# Editing a nanobody against uroporphyrin-III C-methyltransferase

The target is a Parvarchaeum protein annotated as uroporphyrin-III C-methyltransferase, possibly one domain of it. Its site pairs a partly hydrophobic loop with a helix bearing both charged and nonpolar side chains.

Target sequence: MIEIARVYNHKHDDFSILVDRVWPRGLKKQDVMADLWARDIAPSNQLRKWFSHDETKWKEFRTRYIKELSSKENLSRLKEIKELEKKHVKITLLFGAKNEKYNQAVVLKSVLDKMK

Starting nanobody: QVQLQESGGGLVQAGGSLRLSCAASGRTDDISLMGWFRQAPGKEREFVATIFFELGRTYYTDSVKGRFTISRDNAKNTVYLQMNSLKPDDTAVYYCAASLSNSLLPWKPSAYDYWGQGTQVTVSS

This is the structural model for those sequences.
Amino acid sequence: MIEIARVYNHKHDDFSILVDRVWPRGLKKQDVMADLWARDIAPSNQLRKWFSHDETKWKEFRTRYIKELSSKENLSRLKEIKELEKKHVKITLLFGAKNEKYNQAVVLKSVLDKMK
Amino acid sequence: QVQLQESGGGLVQAGGSLRLSCAASGRTDDISLMGWFRQAPGKEREFVATIFFELGRTYYTDSVKGRFTISRDNAKNTVYLQMNSLKPDDTAVYYCAASLSNSLLPWKPSAYDYWGQGTQVTVSS
């Protein structure tokens, strides 16, 4: 099962993966509650900067990010996360964005939930 | 180009302890994780322990939890495996491995790009 949560609100109870490309503002690495940092699966720097958490760009962001996830490298990373899901029963994808509805972790969860 | 050199193997009685070391040299800046695998005669190489360099998280196979500790010397590209309460079933060649990729599956040998030559650990009853 894949869940999402803000990294700032997360508690240590499930296997958790940070899916931001850049380190979350205001967190020291020693204070981070993530088990893994999968920065390479996150949106490209170009896509991240273009989106800038602008809700009016959500549909295009989702389309472009799903396209980025179709690369051979990202398909391999998605398969790794699916294997971790089988091992841990539940995985939480952590994100730094304040907008919990419109962020990359929402897209990642939707893609992962459709994978076998 | 990364070279891995293990040391610290040997013969020890059951219940004893050993500390393995693995020193990485060459182009080490991009190492994302290092770990230990072991192989007994006639068996497949199995995962023992790994440490992720970025967050310092550690993972162990179930049979060594509570007995083995992996650690890293941050000033050096050296990882250690402290093995306590050793059992005859721990007898194997122990291999150090390093990955330059950000793999999330540290128990798979295919996640690792570089391997040491191995060091023999023999635990007598």

Numbering is sequential along each chain, without an antibody scheme. The nanobody's CDR2 lies along the target loop around L36 and W37, while CDR3 reaches the helix carrying E80, E83, L84 and K87. All structures and outcomes are predictions, untested by experiment. Each step edits the parent sequence, the best design so far.

## Step 1: G56D/W107Y

What happens when CDR2 gains an acid and CDR3 a smaller ring? Binder G56 has no stable contact, and W107 rests on target L84 and K87.

Computed binding holds about level, so neither edit is kept. Y107 hydrogen-bonds to target E83 but leaves L84, and D56 finds no partner. Gains and losses may cancel.

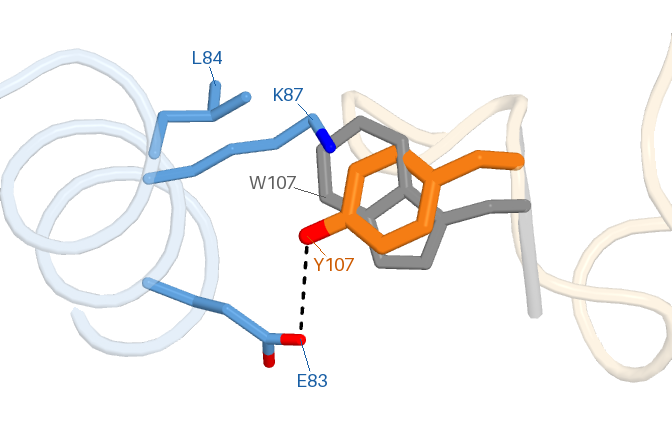
W107Y near target E83, L84 and K87, with the old side chain gray, the new one orange and target residues blue. The close-ups each come from a single predicted structure, whose polar contacts are dashed; only those that persist from model to model count as bonds in the text.

## Step 2: N102D

Can an acid replace binder N102, which hydrogen-bonds to the backbone of target W37?

Computed binding goes down, and the edit is dropped. No reliable pose emerges. Aspartate lacks the amide's hydrogen-bond donor and brings charge near target D40, either of which might matter here.

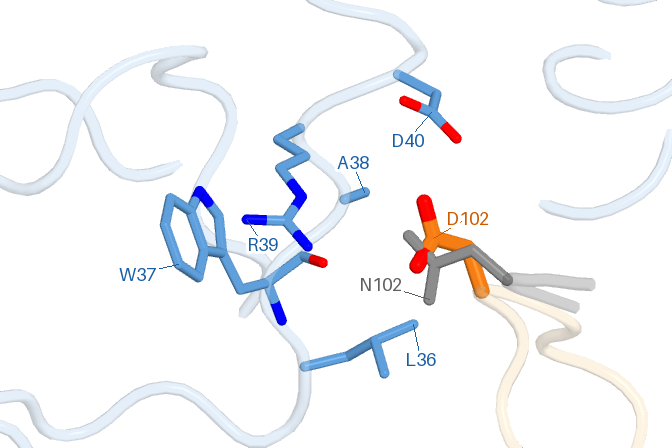
N102D beside target residues L36 to D40.

## Step 3: R57Y

Binder R57 hydrogen-bonds to the backbone of target V32 and A34 and lies against D35. How does tyrosine compare?

With tyrosine, computed binding goes down and the nanobody's placement becomes uncertain. R57 stays. A single hydroxyl probably cannot replace arginine's several donors.

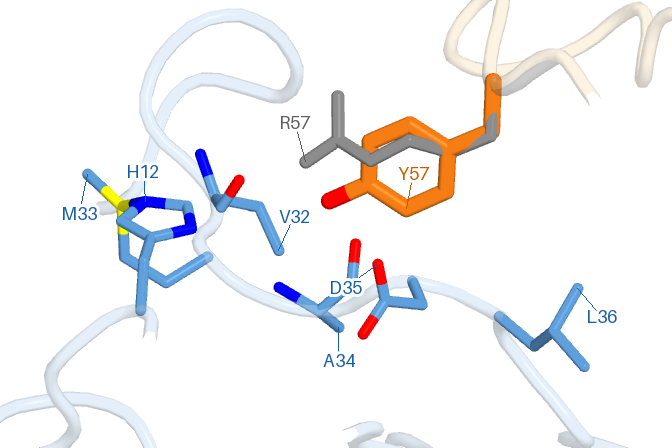
R57Y laid onto the parent's pose, near target V32, A34 and D35.

## Step 4: Y59Q/W107Y

What if two aromatic residues change together? Binder Y59 touches target F15 and L36 and hydrogen-bonds to the D35 backbone; W107 contacts L84 and K87.

Computed binding goes up, making this the parent sequence. Y107 hydrogen-bonds to target E83, Q59 only grazes L36, and binder L104 adds packing against E80. The new bond may help, but it also appeared in step 1, and neither edit is tested alone.

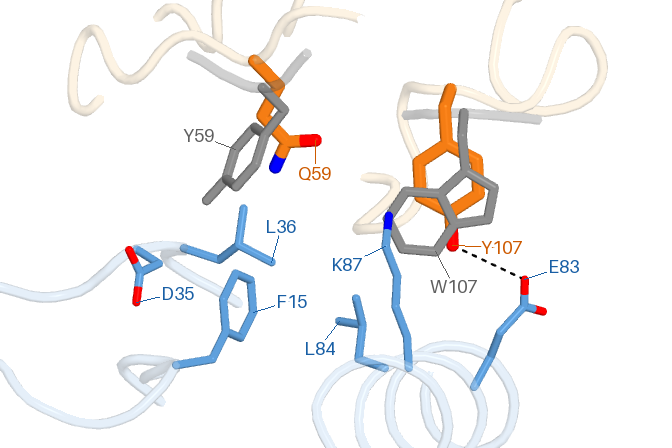
Y59Q/W107Y with target F15, D35, L36, E83, L84 and K87.

## Step 5: L55R

How does arginine fare in place of binder L55, which nestles against target W23 and W37?

Computed binding goes down sharply, so the leucine remains. The variant has no dependable pose. Burying a charge among these hydrophobic rings is probably costly.

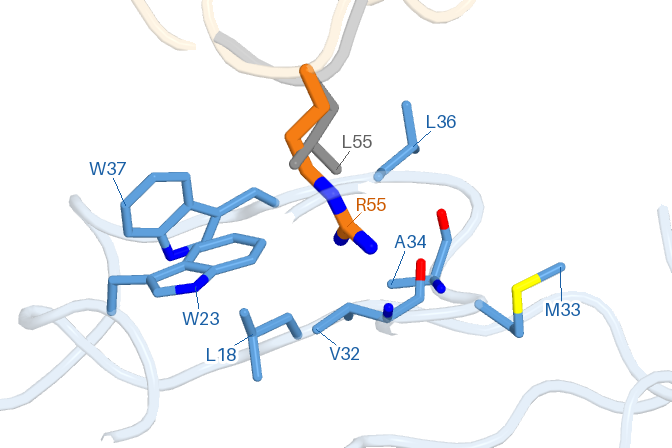
L55R laid onto the parent's pose, near target W23, L36 and W37.

## Step 6: E54I/L55F/N102G/Y107S

What follows from changing both loops at once? Binder E54 contacts target K29 and W37 and forms a salt bridge with R39. L55 touches W23 and W37, N102 bonds to the W37 backbone, and Y107 to E83.

Computed binding goes down, and all four edits are discarded. The pose shifts: I54 takes over the target's W23/W37 patch, while F55 moves to H12 and M33. G102 makes only glancing contact, S107 nothing lasting, and binder R57 trades its V32 and A34 bonds for one to D14. Lost polar anchors may contribute, but no single edit can be blamed.

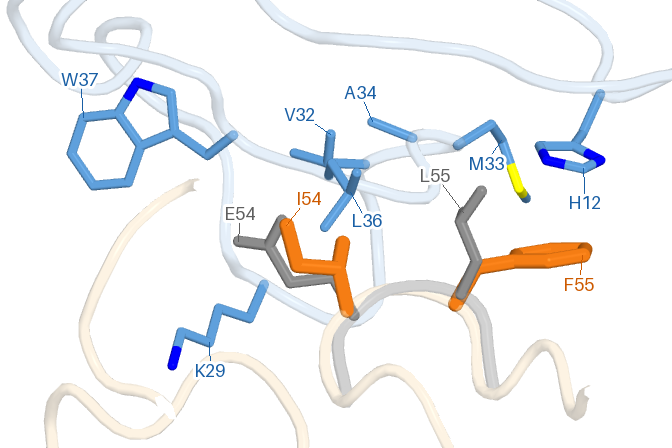
E54I/L55F near target H12, M33 and W37, with the old binder laid onto the new pose.

## Step 7: P106F

Binder P106 makes no lasting contact with the target. What does phenylalanine do there?

Computed binding goes up, and F106 joins the parent sequence. The ring settles against target F15 and L84, probably covering hydrophobic surface that proline left open. Neighbors adjust too: binder Q59 gains contacts with F15 and D35, and N102 swaps its W37 bond for contact with L36.

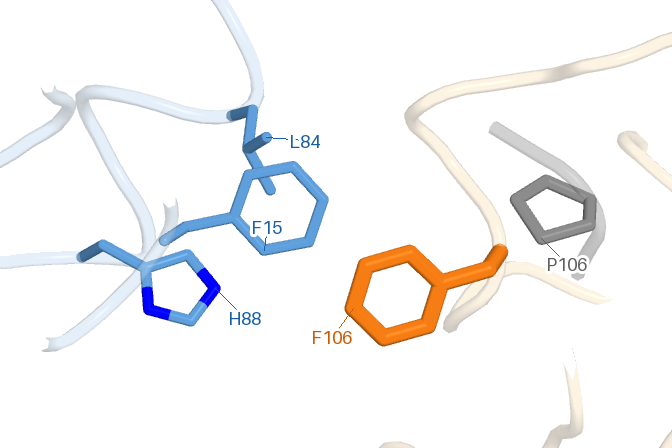
P106F with target F15, L84 and H88.

## Step 8: L55K

Can lysine stand in for binder L55, now touching target W23, K29, A34 and L36?

The edit is rejected, as computed binding goes down steeply. No trustworthy pose is found. As with arginine, positive charge seems ill suited to this largely nonpolar patch.

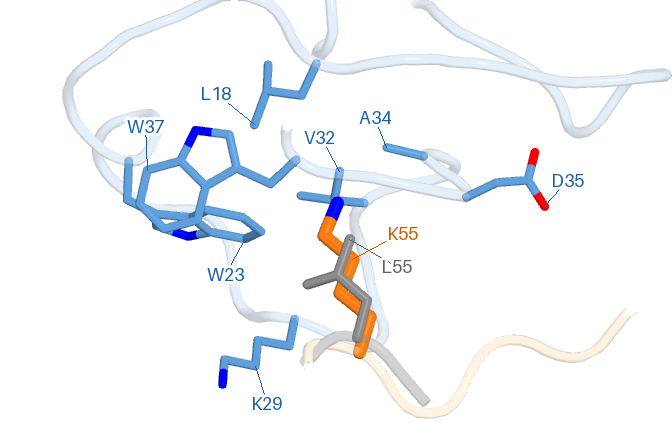
L55K laid onto the parent's pose, near target W23, K29 and A34.

## Step 9: E54D/N102D

What do two aspartates bring? Binder E54 bonds through its backbone to target K29 and pairs with R39, while N102 leans on L36.

Computed binding goes down; the parent sequence stands. D54 preserves both interactions, and D102 forms a salt bridge with target R77 while sitting near the like-charged D40. Binder L104 loses F15 and I17. Repulsion and lost packing may contribute, though the cause is unclear.

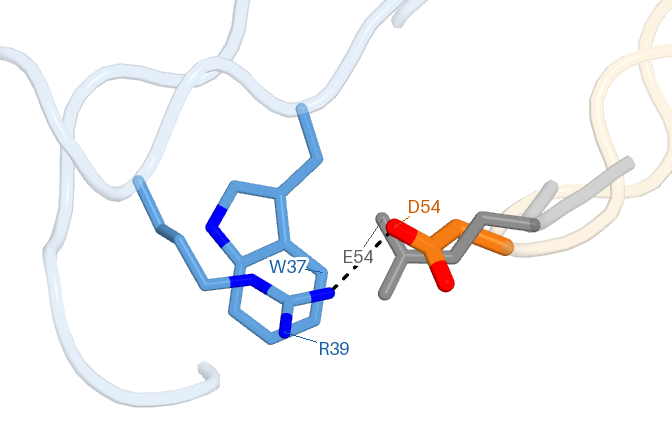
E54D with target W37 and R39.

## Step 10: N102D

How does this edit behave alone, now that binder N102 rests on target L36?

Computed binding is essentially unchanged, and the edit is not adopted. D102 keeps the L36 contact. Unlike in step 2, the parent has no W37 bond to lose, which may explain the tolerance.

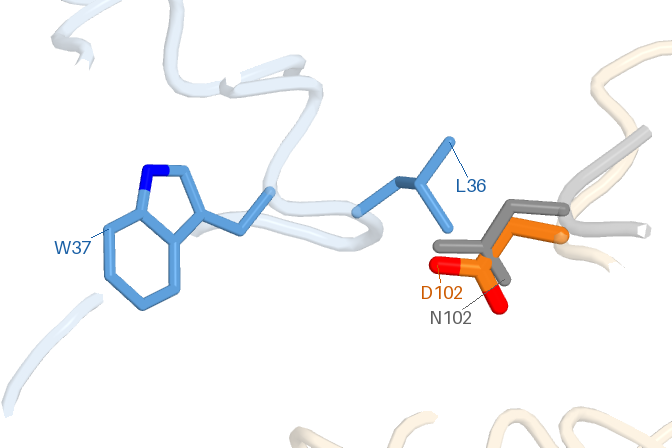
N102D with target L36 and W37.

## Step 11: G56D/L100T

Binder G56 and L100 both lack stable target contacts. Does changing them matter?

Computed binding stays about the same, and both edits are set aside. D56 merely brushes target K29, and T100 has no steady partner. Elsewhere, gains at target W37, A38 and D40 may offset losses at F15 and L36.

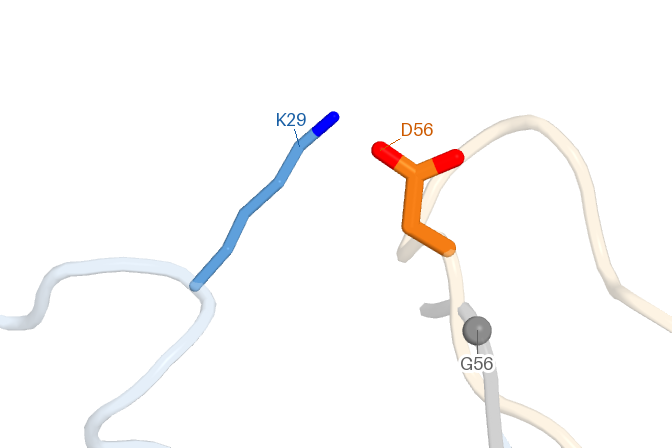
G56D with target K29.

## Step 12: L33S/F52L/G56D/N102D

What comes of editing all three CDRs? Binder F52 and N102 both touch target L36, whereas L33 and G56 have no regular contacts.

Computed binding goes up, and all four edits carry forward. D102 pairs with target R77, despite nearby D40. L52 only skims D35 and L36, and S33 and D56 make no stable contact. Binder L55 gains W37, and L104 gains A38 but loses F15. The R77 bridge also formed in step 9, so it cannot explain the gain alone, and credit belongs to the combination.

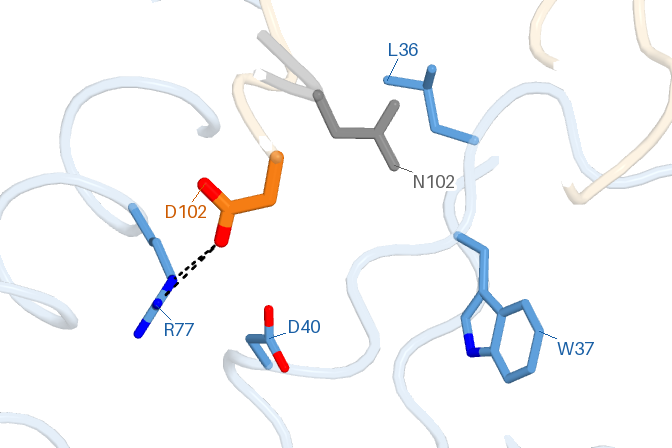
N102D with target L36, W37, D40 and R77.

## Step 13: L105D

Can aspartate replace binder L105, which lies across target E80, E83 and L84?

A large drop in computed binding keeps L105 in place. No convincing pose remains. The edit probably sacrifices nonpolar packing while pushing an acid toward two glutamates.

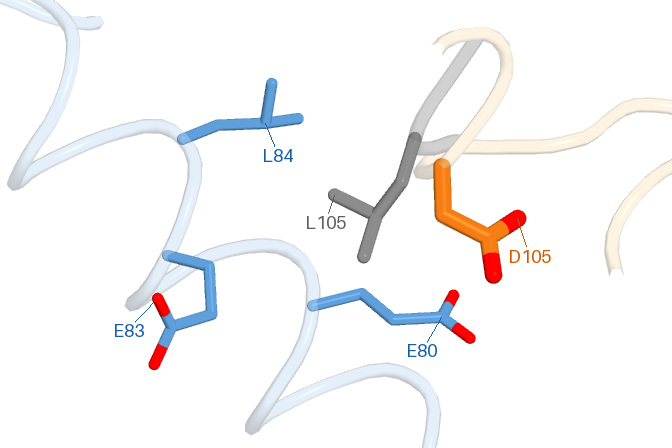
L105D with target E80, E83 and L84.

## Step 14: S103R/Y107R

How do two arginines fare against the helix? Binder S103 hydrogen-bonds to target E80; Y107 bonds to E83 and touches K87.

Computed binding goes down markedly, and neither edit survives. The pose is unresolved. Despite the nearby acids, R103 may be too bulky, or R107 may be repelled by target K87; their effects cannot be separated.

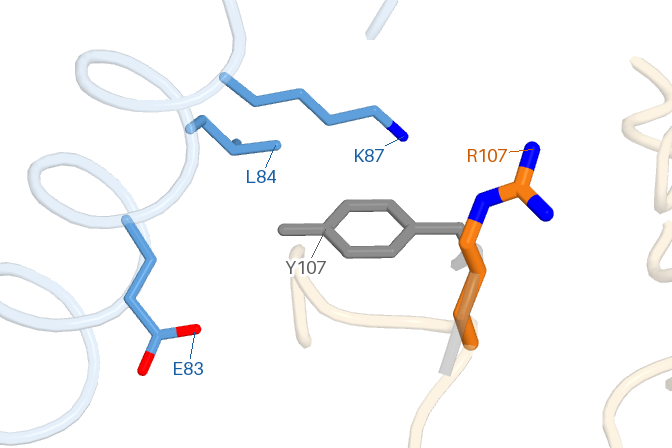
Y107R with target E83, L84 and K87.

## Step 15: E54D/L100T

What if binder E54 is shortened while L100 becomes polar? E54 contacts target K29 and W37 and forms a salt bridge with R39; L100 has no steady contact.

Computed binding goes up, and both edits are kept. D54 retains its backbone bond to K29 and its W37 packing but loses R39, while T100 still has no partner. These contacts do not explain the gain. E54D also featured in step 9's decline, so context appears to matter.

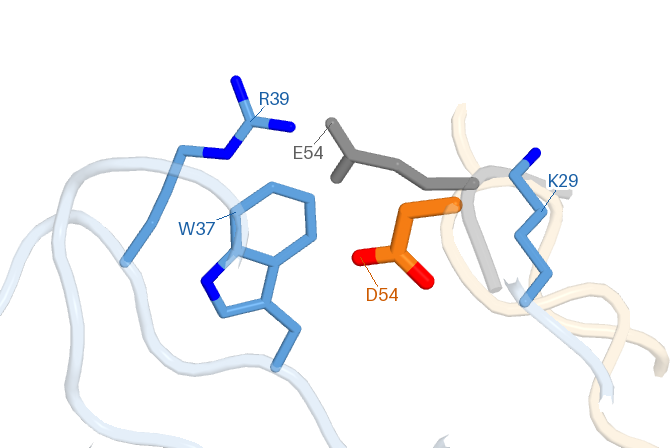
E54D with target K29, W37 and R39.

## The resulting design

The best design carries L33S/F52L/E54D/G56D/Y59Q/L100T/N102D/P106F/W107Y. Its computed binding is far above the start's, and its interface is predicted with confidence.

Final nanobody: QVQLQESGGGLVQAGGSLRLSCAASGRTDDISSMGWFRQAPGKEREFVATILFDLDRTQYTDSVKGRFTISRDNAKNTVYLQMNSLKPDDTAVYYCAASTSDSLLFYKPSAYDYWGQGTQVTVSS

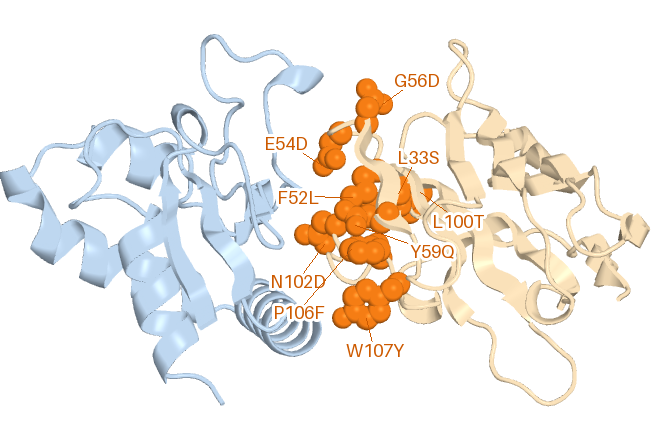
The final complex, with the target pale blue, the binder pale orange and side chains that differ from the start as orange spheres.

## What this target wants

Along the target's loop, the predictions favor leucine at binder position 55, against W23, A34, L36 and W37, and arginine at 57, bonding to the V32 and A34 backbone. Binder D54 and Q59 add hydrogen bonds, and D56 ends up in a salt bridge with target K29, though these three arrive only in combinations.

In CDR3, they favor hydrophobic side chains at 104 to 106, covering target F15, L36, I81 and L84; P106F is the only single edit to raise computed binding. Around that core, binder S103 bonds to target E80, while Y107 and K108 engage E83. Aspartate at binder 102 can pair with target R77, but its value depends on context.

The predictions argue against positive charge at binder 55, tyrosine at 57, an acid at 105, and arginines at 103 and 107 together.